Q: The target is a cupin domain-containing protein from Pseudomonadota: MSTSKPKIACSHLADSQWERKGLRGFLEYRDLGVVEATEGRFGANVGRAFQAFKPGADAPMHYHTVGFHLTYVLKGWSRSYYEGLGEVVLRAGDCLTYEGEIPQAHLEYSEDFEVLQVTMPADFPTVPIDRK

The starting binder is an antibody Fv: VH: DVQLQESGPSLVKPSQTLSLTCSVTGDSIEFRPWSWIRKFPGNRLEYMGYVFTDKRTYYNPSLKSRISITRDTSKNQYYLDLNSVTTEDTATYYCANISLSYWGQGTLVTVSA VL: DIVLTQSPATLSVTPGNSVSLSCRASQSIGERLHWYQQKSHESPRLLIKYADTLVSGIPSRFSGSGSGTDFTLSINSVETEDFGMYFCQQSLLVPYTFGGGTKLEIK

Predicted complex (target, then binder):
């Protein structure tokens, strides 16, 4: 893969494919072409619920090894905890952005939840936080 | 194509520090995390950790205070230091990207008196 | 840590026959399970990512399936170059962990 060519990516919703291979198992994800266009320097996707949120689908305390993370809710709502902010409900039109390794937990999502996510880098590890 | 190559000593004495270099070509190490993995005799693989930035590292709790992973973006290299080694640290050491889709060739390090 | 248990430990097969290798996770990992081949004196080679996605350049006789805790790597019509070790690896949480491996050998 070339590391120096500028690229343009255009993603039309009507032509998009939804994949269930992502960070959260009850969400399916639409690729936006950002990973390929930036050669992995940035990642972006739209996630949407394909099934009702079930008990046990919550994500316990963890952090992501990112330099940048943006979450913008397109539909529905999510309930999460972020260290330094506390418990927060994000609804359609709301945006949460952070840099670095912010401890967080994801508690609940609405049945119609849909979200845009942007990260730097595209491919990042997730680190569990032991809550004894 | 991304290529990774390990270098360093093949023999280290017990209680010393094992130090390895990974040289990366075809990608810049600056903007994403990079990994170290080892394979013990008997085919057991262990993820050792990664470095993203000087302050954003991860070390497997099994290695805790013995491991340090650092980088030099000007040389496009990152490094493994494993302190106080014993014969149980004899393994083939690999560097790899974070998704483990690109691996170096591996370097066998034997810890022996 | 998330434990991955592979079975069988050794699988003997006549070339041309099909085989399946099992990997079971100690907790649900969704589809974040990857399969590697490692031949003698080589580094691991990624075959399948995210449970069932064939990596570019890998022959189509390899396929993967499963989600949650139970995963399968299938090799349809094994060829002589397929012998070696096969490992599964989870990428849900660090430390990433690997299964103990399955050795594929000629019968």
């Amino acid at each position: 893969m070339s590391t120096s060519k500028p690229k343009i990516a255009c993603s039309h919703l009507a032509d998009s494919q939804w994949e269930r291979k992502g960070l959260r198992g009850f969400l399916e994800y639409r690729d936006l072409g950002v990973v390929e266009a930036t050669e992995g320097r940035f990642g972006a996707n739209v996630g949407r619920a394909f099934q009702a949120f079930k008990p046990g689908a919550d994500a316990p305390m963890h952090y992501h090894t990112v330099g940048f993370h943006l979450t913008y809710v397109l539909k529905g709502w999510s309930r999460s905890y972020y260290e330094g902010l506390g418990e927060v409900v994000l609804r359609a039109g709301d945006c949460l952005t952070y840099e670095g390794e912010i401890p967080q937990a994801h508690l609940e999502y609405s049945e119609d939840f849909e979200v845009l996510q942007v990260t730097m880098p595209a491919d990042f590890p997730t680190v569990p936080i032991d809550r004894k | 194509d991304v290529q990774l190559q390990e270098s360093g000593p093949s023999l280290v004495k017990p209680s010393q520090t094992l130090s390895l270099t990974c040289s990366v070509t075809g990608d810049s190490i600056e903007f994403r995390p990079w990994s170290w993995i080892r394979k013990f005799p008997g085919n057991r693989l262990e993820y050792m950790g990664y470095v993203f930035t000087d302050k954003r590292t991860y070390y497997n709790p099994s290695l805790k205070s013995r491991i340090s992973i650092t980088r030099d973006t000007s040389k496009n290299q990152y490094y493994l230091d494993l302190n106080s080694v014993t014969t149980e640290d004899t393994a083939t050491y690999y560097c790899a990207n974070i998704s483990l889709s690109y691996w170096g060739q591996g370097t066998l390090v034997t810890v022996s008196a | 840590d998330i434990v991955l248990t592979q079975s069988p430990a050794t699988l003997s097969v006549t070339p041309g026959n099909s085989v399946s290798l099992s990997c079971r996770a100690s907790q649900s990992i969704g589809e974040r399970l990857h399969w590697y081949q490692q031949k003698s004196h080589e580094s691991p080679r990624l075959l399948i990512k995210y449970a069932d996605t064939l990596v570019s350049g890998i022959p189509s006789r390899f396929s993967g399936s499963g989600s949650g805790t139970d995963f399968t790597l299938s090799i349809n019509s094994v060829e002589t170059e397929d012998f070696g070790m096969y490992f599964c690896q989870q990428s849900l949480l660090v430390p990433y962990t690997f299964g103990g491996g399955t050795k594929l050998e000629i019968k």

Where do they meet?

A: The site spans the target's R20–G25 loop, E39–R41, T65–G67, E99–E101 and M120–P128. The heavy chain covers the middle stretches and P121–V127, while the light chain reaches K21, L23 and T126–P128. Binder residues carry H: or L:, target residues have no prefix, and numbering is sequential along each chain. All structures and binding effects here are predictions from modeling, not measurements.

Q: What does H:P33->D do in CDR-H1?

A: The predicted effect is strongly negative. The proline grazes P121, D123 and P125, whereas the aspartate variant has no reliable bound arrangement. A carboxylate probably sits poorly among prolines and beside the acidic D123.

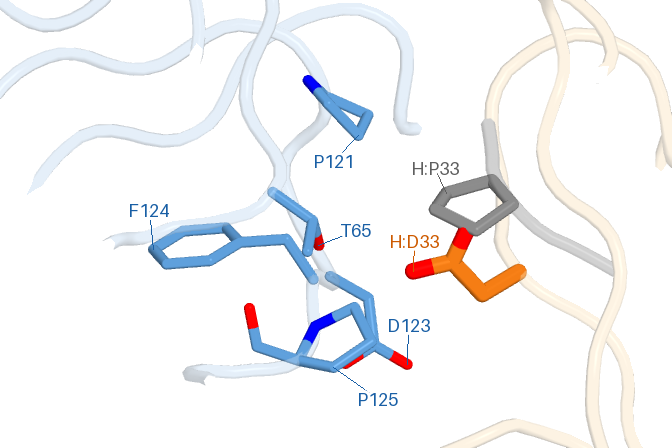
H:P33->D near T65, P121 and D123–P125, with the old side chain gray, the new one orange and target residues blue. Only one of the repeated predictions is pictured each time, with dashes for its possible hydrogen bonds; a bond that most other predictions lack is treated as absent in the text.

Q: And H:P33->I + H:K55->R + L:L93->Y?

A: This variant ranks higher and becomes the working design. H:I33 rests against T65, P121 and F124, plausibly filling a nonpolar patch that proline only skims. Neither residue at H:55 holds a steady contact, and L:Y93 lies on T126 and P128 as leucine does. H:R32 also trades its P121 contact for a hydrogen bond to the G40 backbone. No single edit can take the credit.

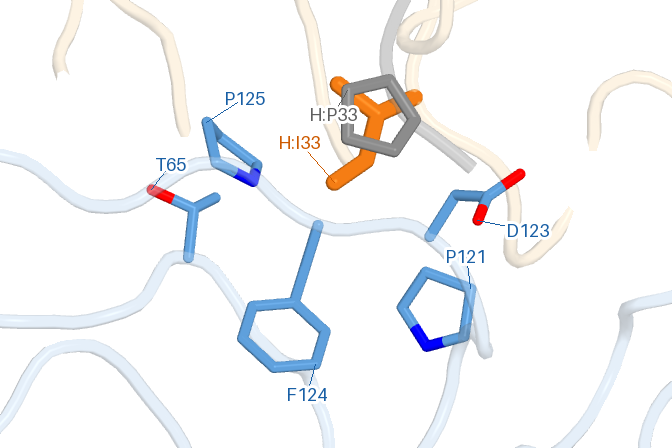
H:P33->I beside T65, P121 and D123–P125.

Q: What about H:I33->F + H:S99->N + L:E31->Y?

A: It ranks lower than the working design. H:F33 adds P125 to its contacts, H:N99 hydrogen-bonds to D123, and L:Y31 keeps the contact with K21. H:R56 gains a salt bridge to E101, and L:T53 a hydrogen bond to K21. However, H:F52 loses T65 and V66, and H:R32 stops packing against G40. The larger ring may crowd its neighbors, though the edits are not separated.

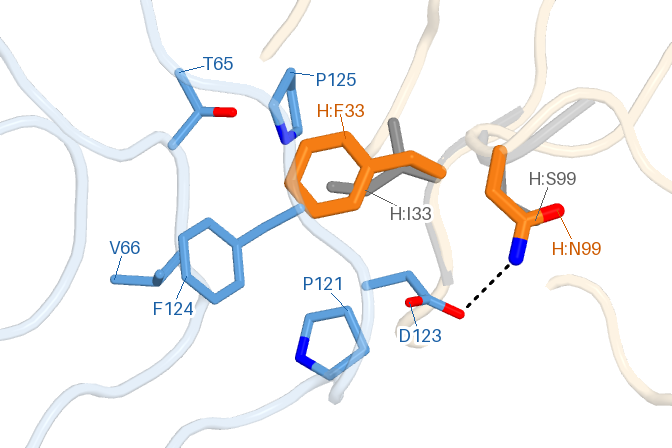
H:I33->F + H:S99->N with T65, V66, P121 and D123–P125.

Q: How does L:G30->N fare in CDR-L1?

A: It is computed to be favorable and is kept. Glycine has no steady contact, while asparagine brushes L23, R24 and G25, and H:Y58 now meets V127. A small amide may suit this loop's backbone, although such light contact explains little.

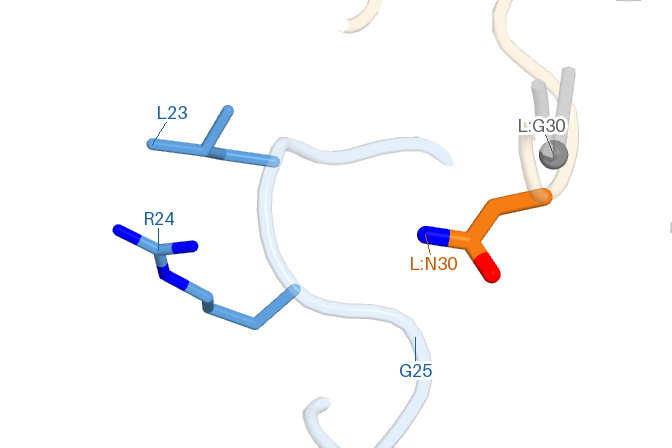
L:G30->N next to L23, R24 and G25.

Q: What happens with H:R32->K?

A: The predicted effect is positive, so lysine joins the working design. Arginine hydrogen-bonds to the backbones of E39 and G40 but puts its charge close to R41. Lysine keeps the E39 bond and lies against G40, possibly easing that repulsion.

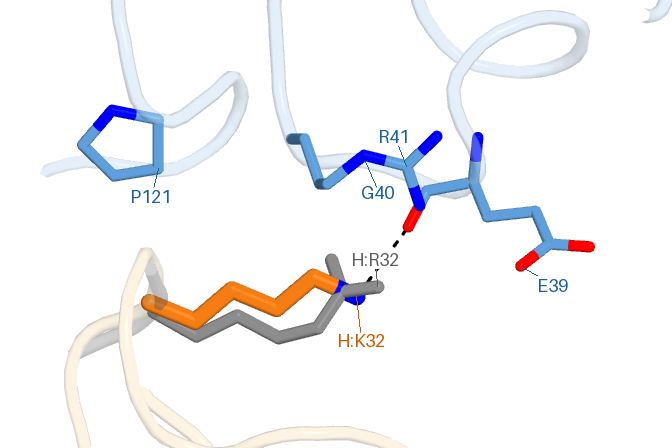
H:R32->K with E39, G40, R41 and P121.

Q: And H:I98->V in CDR-H3?

A: The ranking is about the same, so isoleucine stays. Both side chains contact D123 and P125, suggesting that the extra carbon adds little.

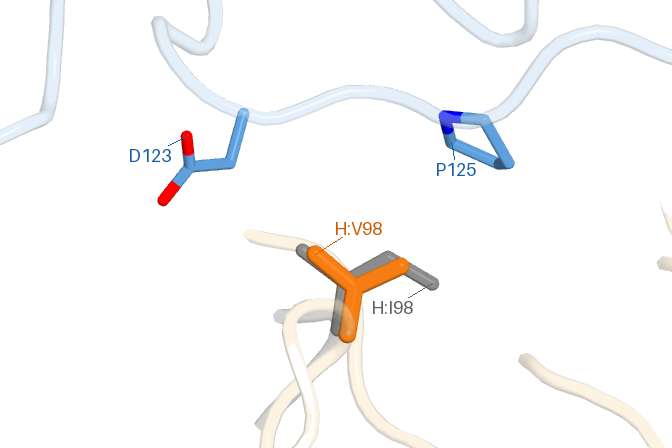
H:I98->V beside D123 and P125.

Q: What comes of L:Y96->W in CDR-L3?

A: It ranks far lower. Tryptophan presses on P125, which tyrosine only grazes, but H:I33 loses P125, H:Y58 loses V127 and L:Y93 loses T126. The bulkier ring seems to push this target segment away from its other partners.

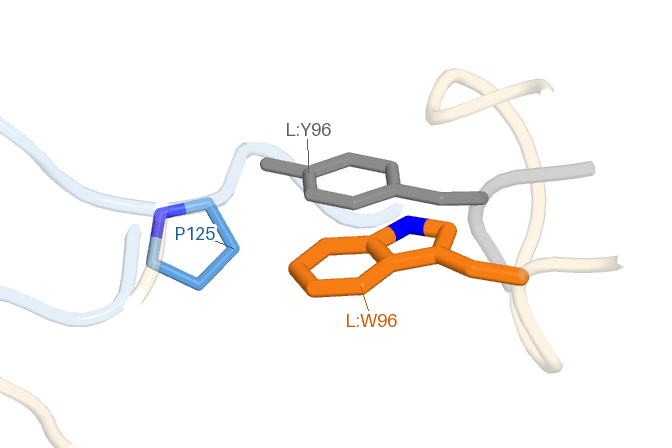
L:Y96->W beside P125.

Q: How about H:R56->K + L:R32->Y + L:Y93->R?

A: The combination is computed to be unfavorable. L:Y32 hydrogen-bonds to the backbones of G22 and L23, residues that arginine scarcely reaches, and L:R93 still contacts T126 and P128. H:K56 stays against E101 but drops the bond to the V66 backbone, while H:I33 loses P125. The new bonds do not yield a net gain, and the responsible edit is unclear.

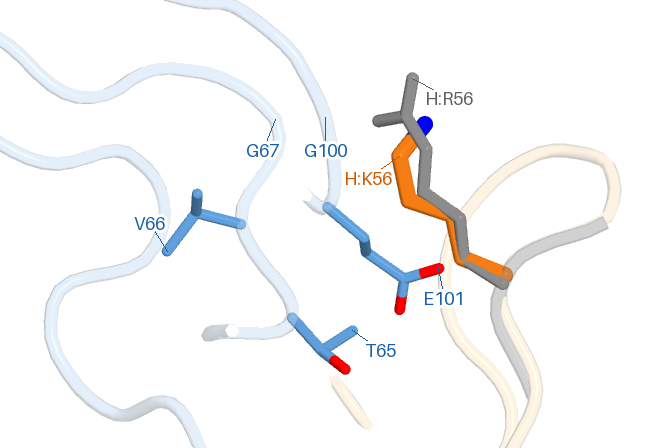
H:R56->K with T65–G67, G100 and E101.

Q: What if H:R55->K restores the starting residue in CDR-H2?

A: The predicted effect is neutral, and H:R55 remains. Arginine only brushes E101 and lysine has no steady contact. The earlier gain therefore more likely comes from H:I33, L:Y93 or both.

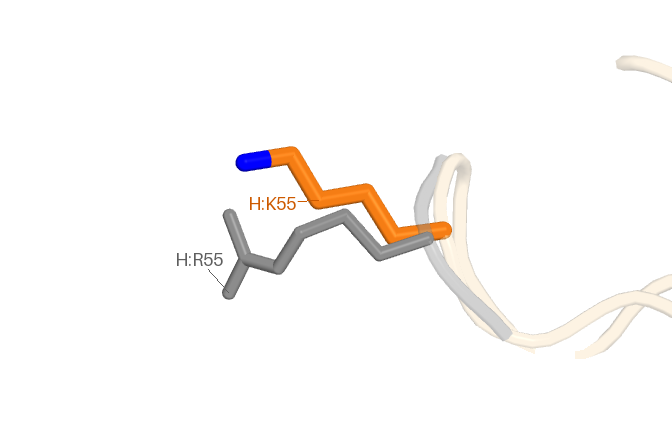
H:R55->K, with no target residue close enough to draw.

Q: And H:S99->A in CDR-H3?

A: It ranks level with the working design and is not adopted. Both residues just skim D123, so the hydroxyl appears dispensable.

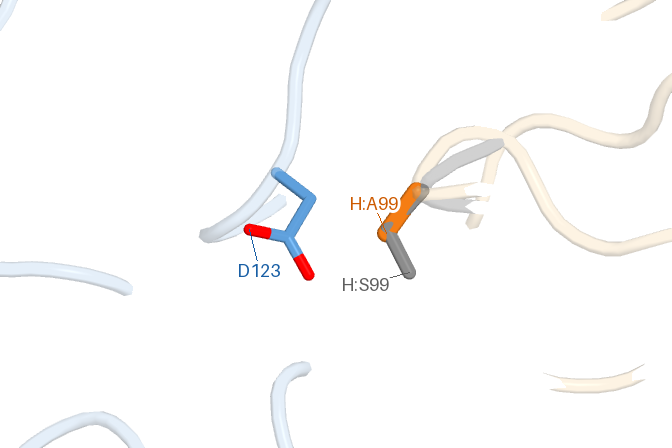
H:S99->A near D123.

Q: What does H:R56->N do in CDR-H2?

A: The prediction hardly moves, so arginine stays. Asparagine keeps the E101 contact while giving up the charge and the V66 backbone bond. Losing that bond is thus an unlikely explanation for the lower rank of the variant containing H:K56.

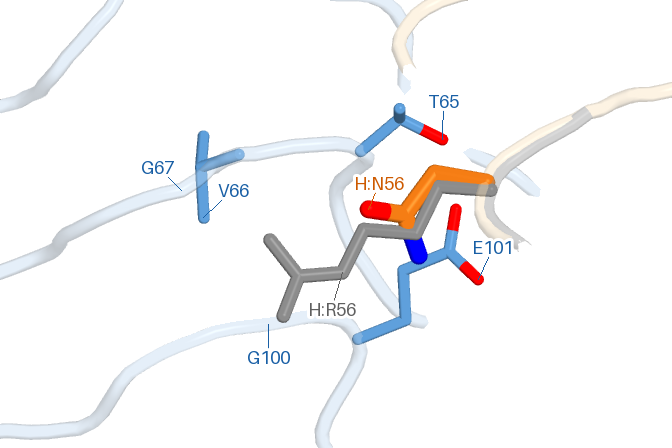
H:R56->N with T65–G67, G100 and E101.

Q: What about H:S99->N alone?

A: It is computed to be neutral, and serine is retained. Asparagine turns a glancing contact with D123 into packing and a hydrogen bond, which may only replace bonds to water. This points toward H:F33 or L:Y31 as the liability in the earlier combination.

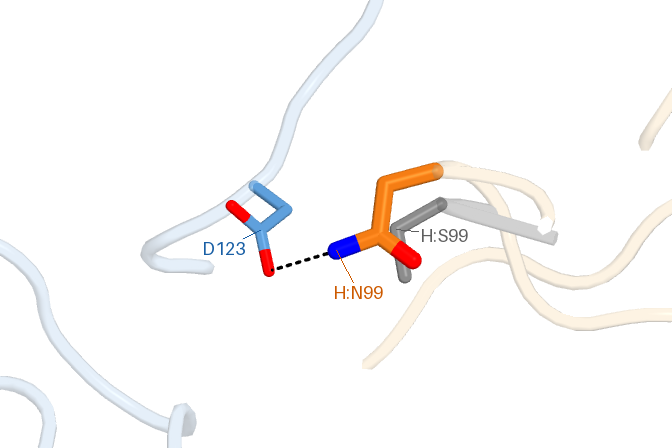
H:S99->N near D123.

Q: How does L:R32->Q + L:D52->Q + L:V94->L fare?

A: The predicted effect is large and negative. L:Q32 loses the faint contact with G22 and L23, and L:Q52 gives up the salt bridge to K21. L:L94 still touches V127, but the backbone-to-backbone hydrogen bond with T126 is gone. H:I33, H:Y58 and L:Y93 also lose P125, V127 and T126, respectively. Both ends of the light chain's grip appear to loosen, with no one edit isolated.

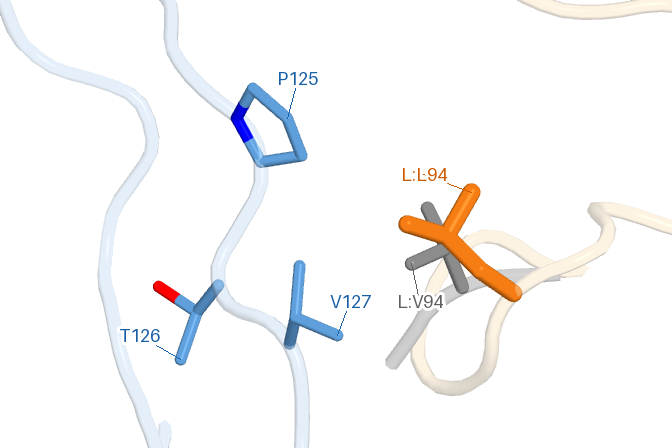
L:V94->L alongside P125, T126 and V127.

Q: And H:F31->V + H:D54->P + L:E31->M?

A: This variant ranks higher, and all three edits carry forward. H:V31 keeps phenylalanine's contact with R41 and adds M120. L:M31 lies against R20 and K21, which glutamate only brushes, perhaps favoring their nonpolar stems. H:54 has no steady contact before or after, so any effect of proline is probably on loop shape. Their separate contributions are unknown.

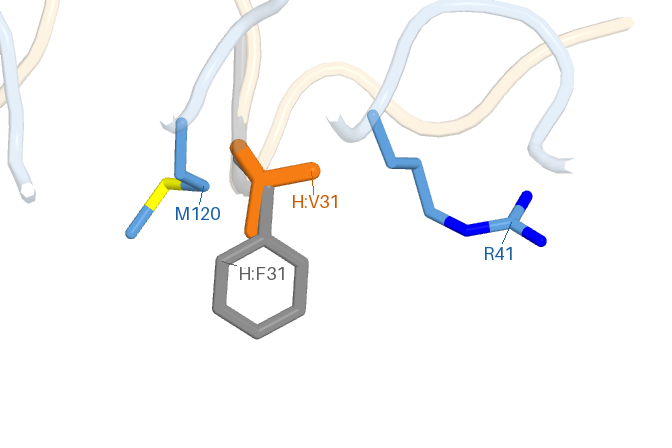
H:F31->V beside R41 and M120.

Q: What does H:V31->I do?

A: The rank is essentially unchanged, so valine stays. Both contact R41 and M120, and either branched side chain seems to fit.

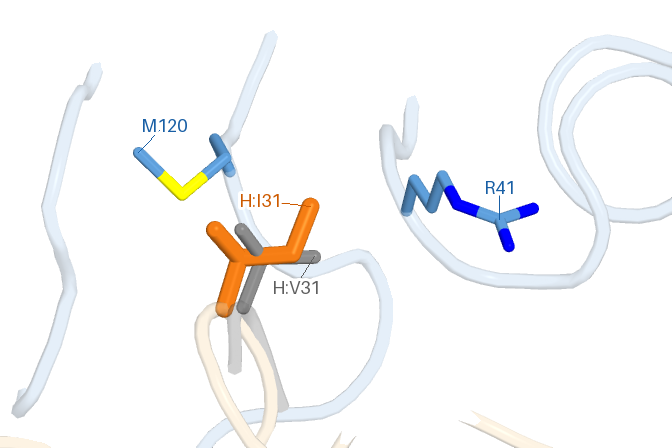
H:V31->I beside R41 and M120.

Q: Which design is best overall?

A: The one carrying H:F31->V + H:R32->K + H:P33->I + H:D54->P + H:K55->R + L:G30->N + L:E31->M + L:L93->Y. It ranks far higher than the start, with a confidently predicted interface: VH: DVQLQESGPSLVKPSQTLSLTCSVTGDSIEVKIWSWIRKFPGNRLEYMGYVFTPRRTYYNPSLKSRISITRDTSKNQYYLDLNSVTTEDTATYYCANISLSYWGQGTLVTVSA VL: DIVLTQSPATLSVTPGNSVSLSCRASQSINMRLHWYQQKSHESPRLLIKYADTLVSGIPSRFSGSGSGTDFTLSINSVETEDFGMYFCQQSLYVPYTFGGGTKLEIK

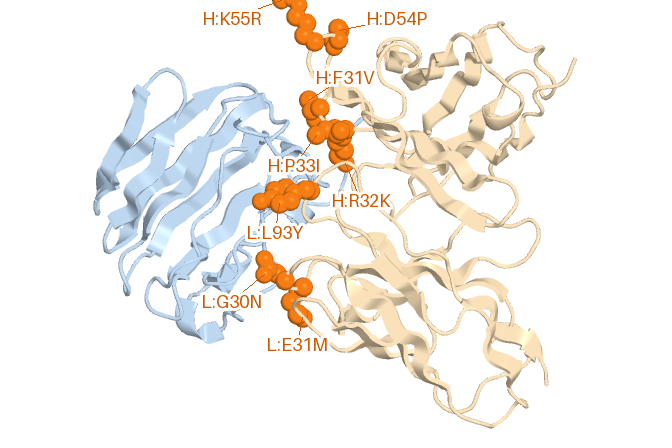
The whole final complex, with the target pale blue, the binder pale orange and side chains that differ from the start as orange spheres.

Q: What does this target want from a binder?

A: The predictions favor nonpolar cover over T65–G67 and P121–P125, supplied by H:I33, the aromatic H:Y50 and H:F52, and isoleucine or valine at H:98. Near E39–R41 and M120, they favor lysine at H:32, with valine or isoleucine at H:31. Along T126–P128, the best design keeps the L:V94 backbone bond, flanked by L:Y93 and H:Y58. At the R20–G25 loop, it pairs L:D52 with K21, packs L:M31 against R20 and K21, and hydrogen-bonds L:N30 to the L23 backbone.

H:55, H:56 and H:99 tolerate the single edits tried. The predictions argue against aspartate at H:33, tryptophan at L:96 and, less certainly, phenylalanine at H:33 or disturbing the K21 and T126 anchors. Above all, they disfavor adding a contact at the expense of the packing around it.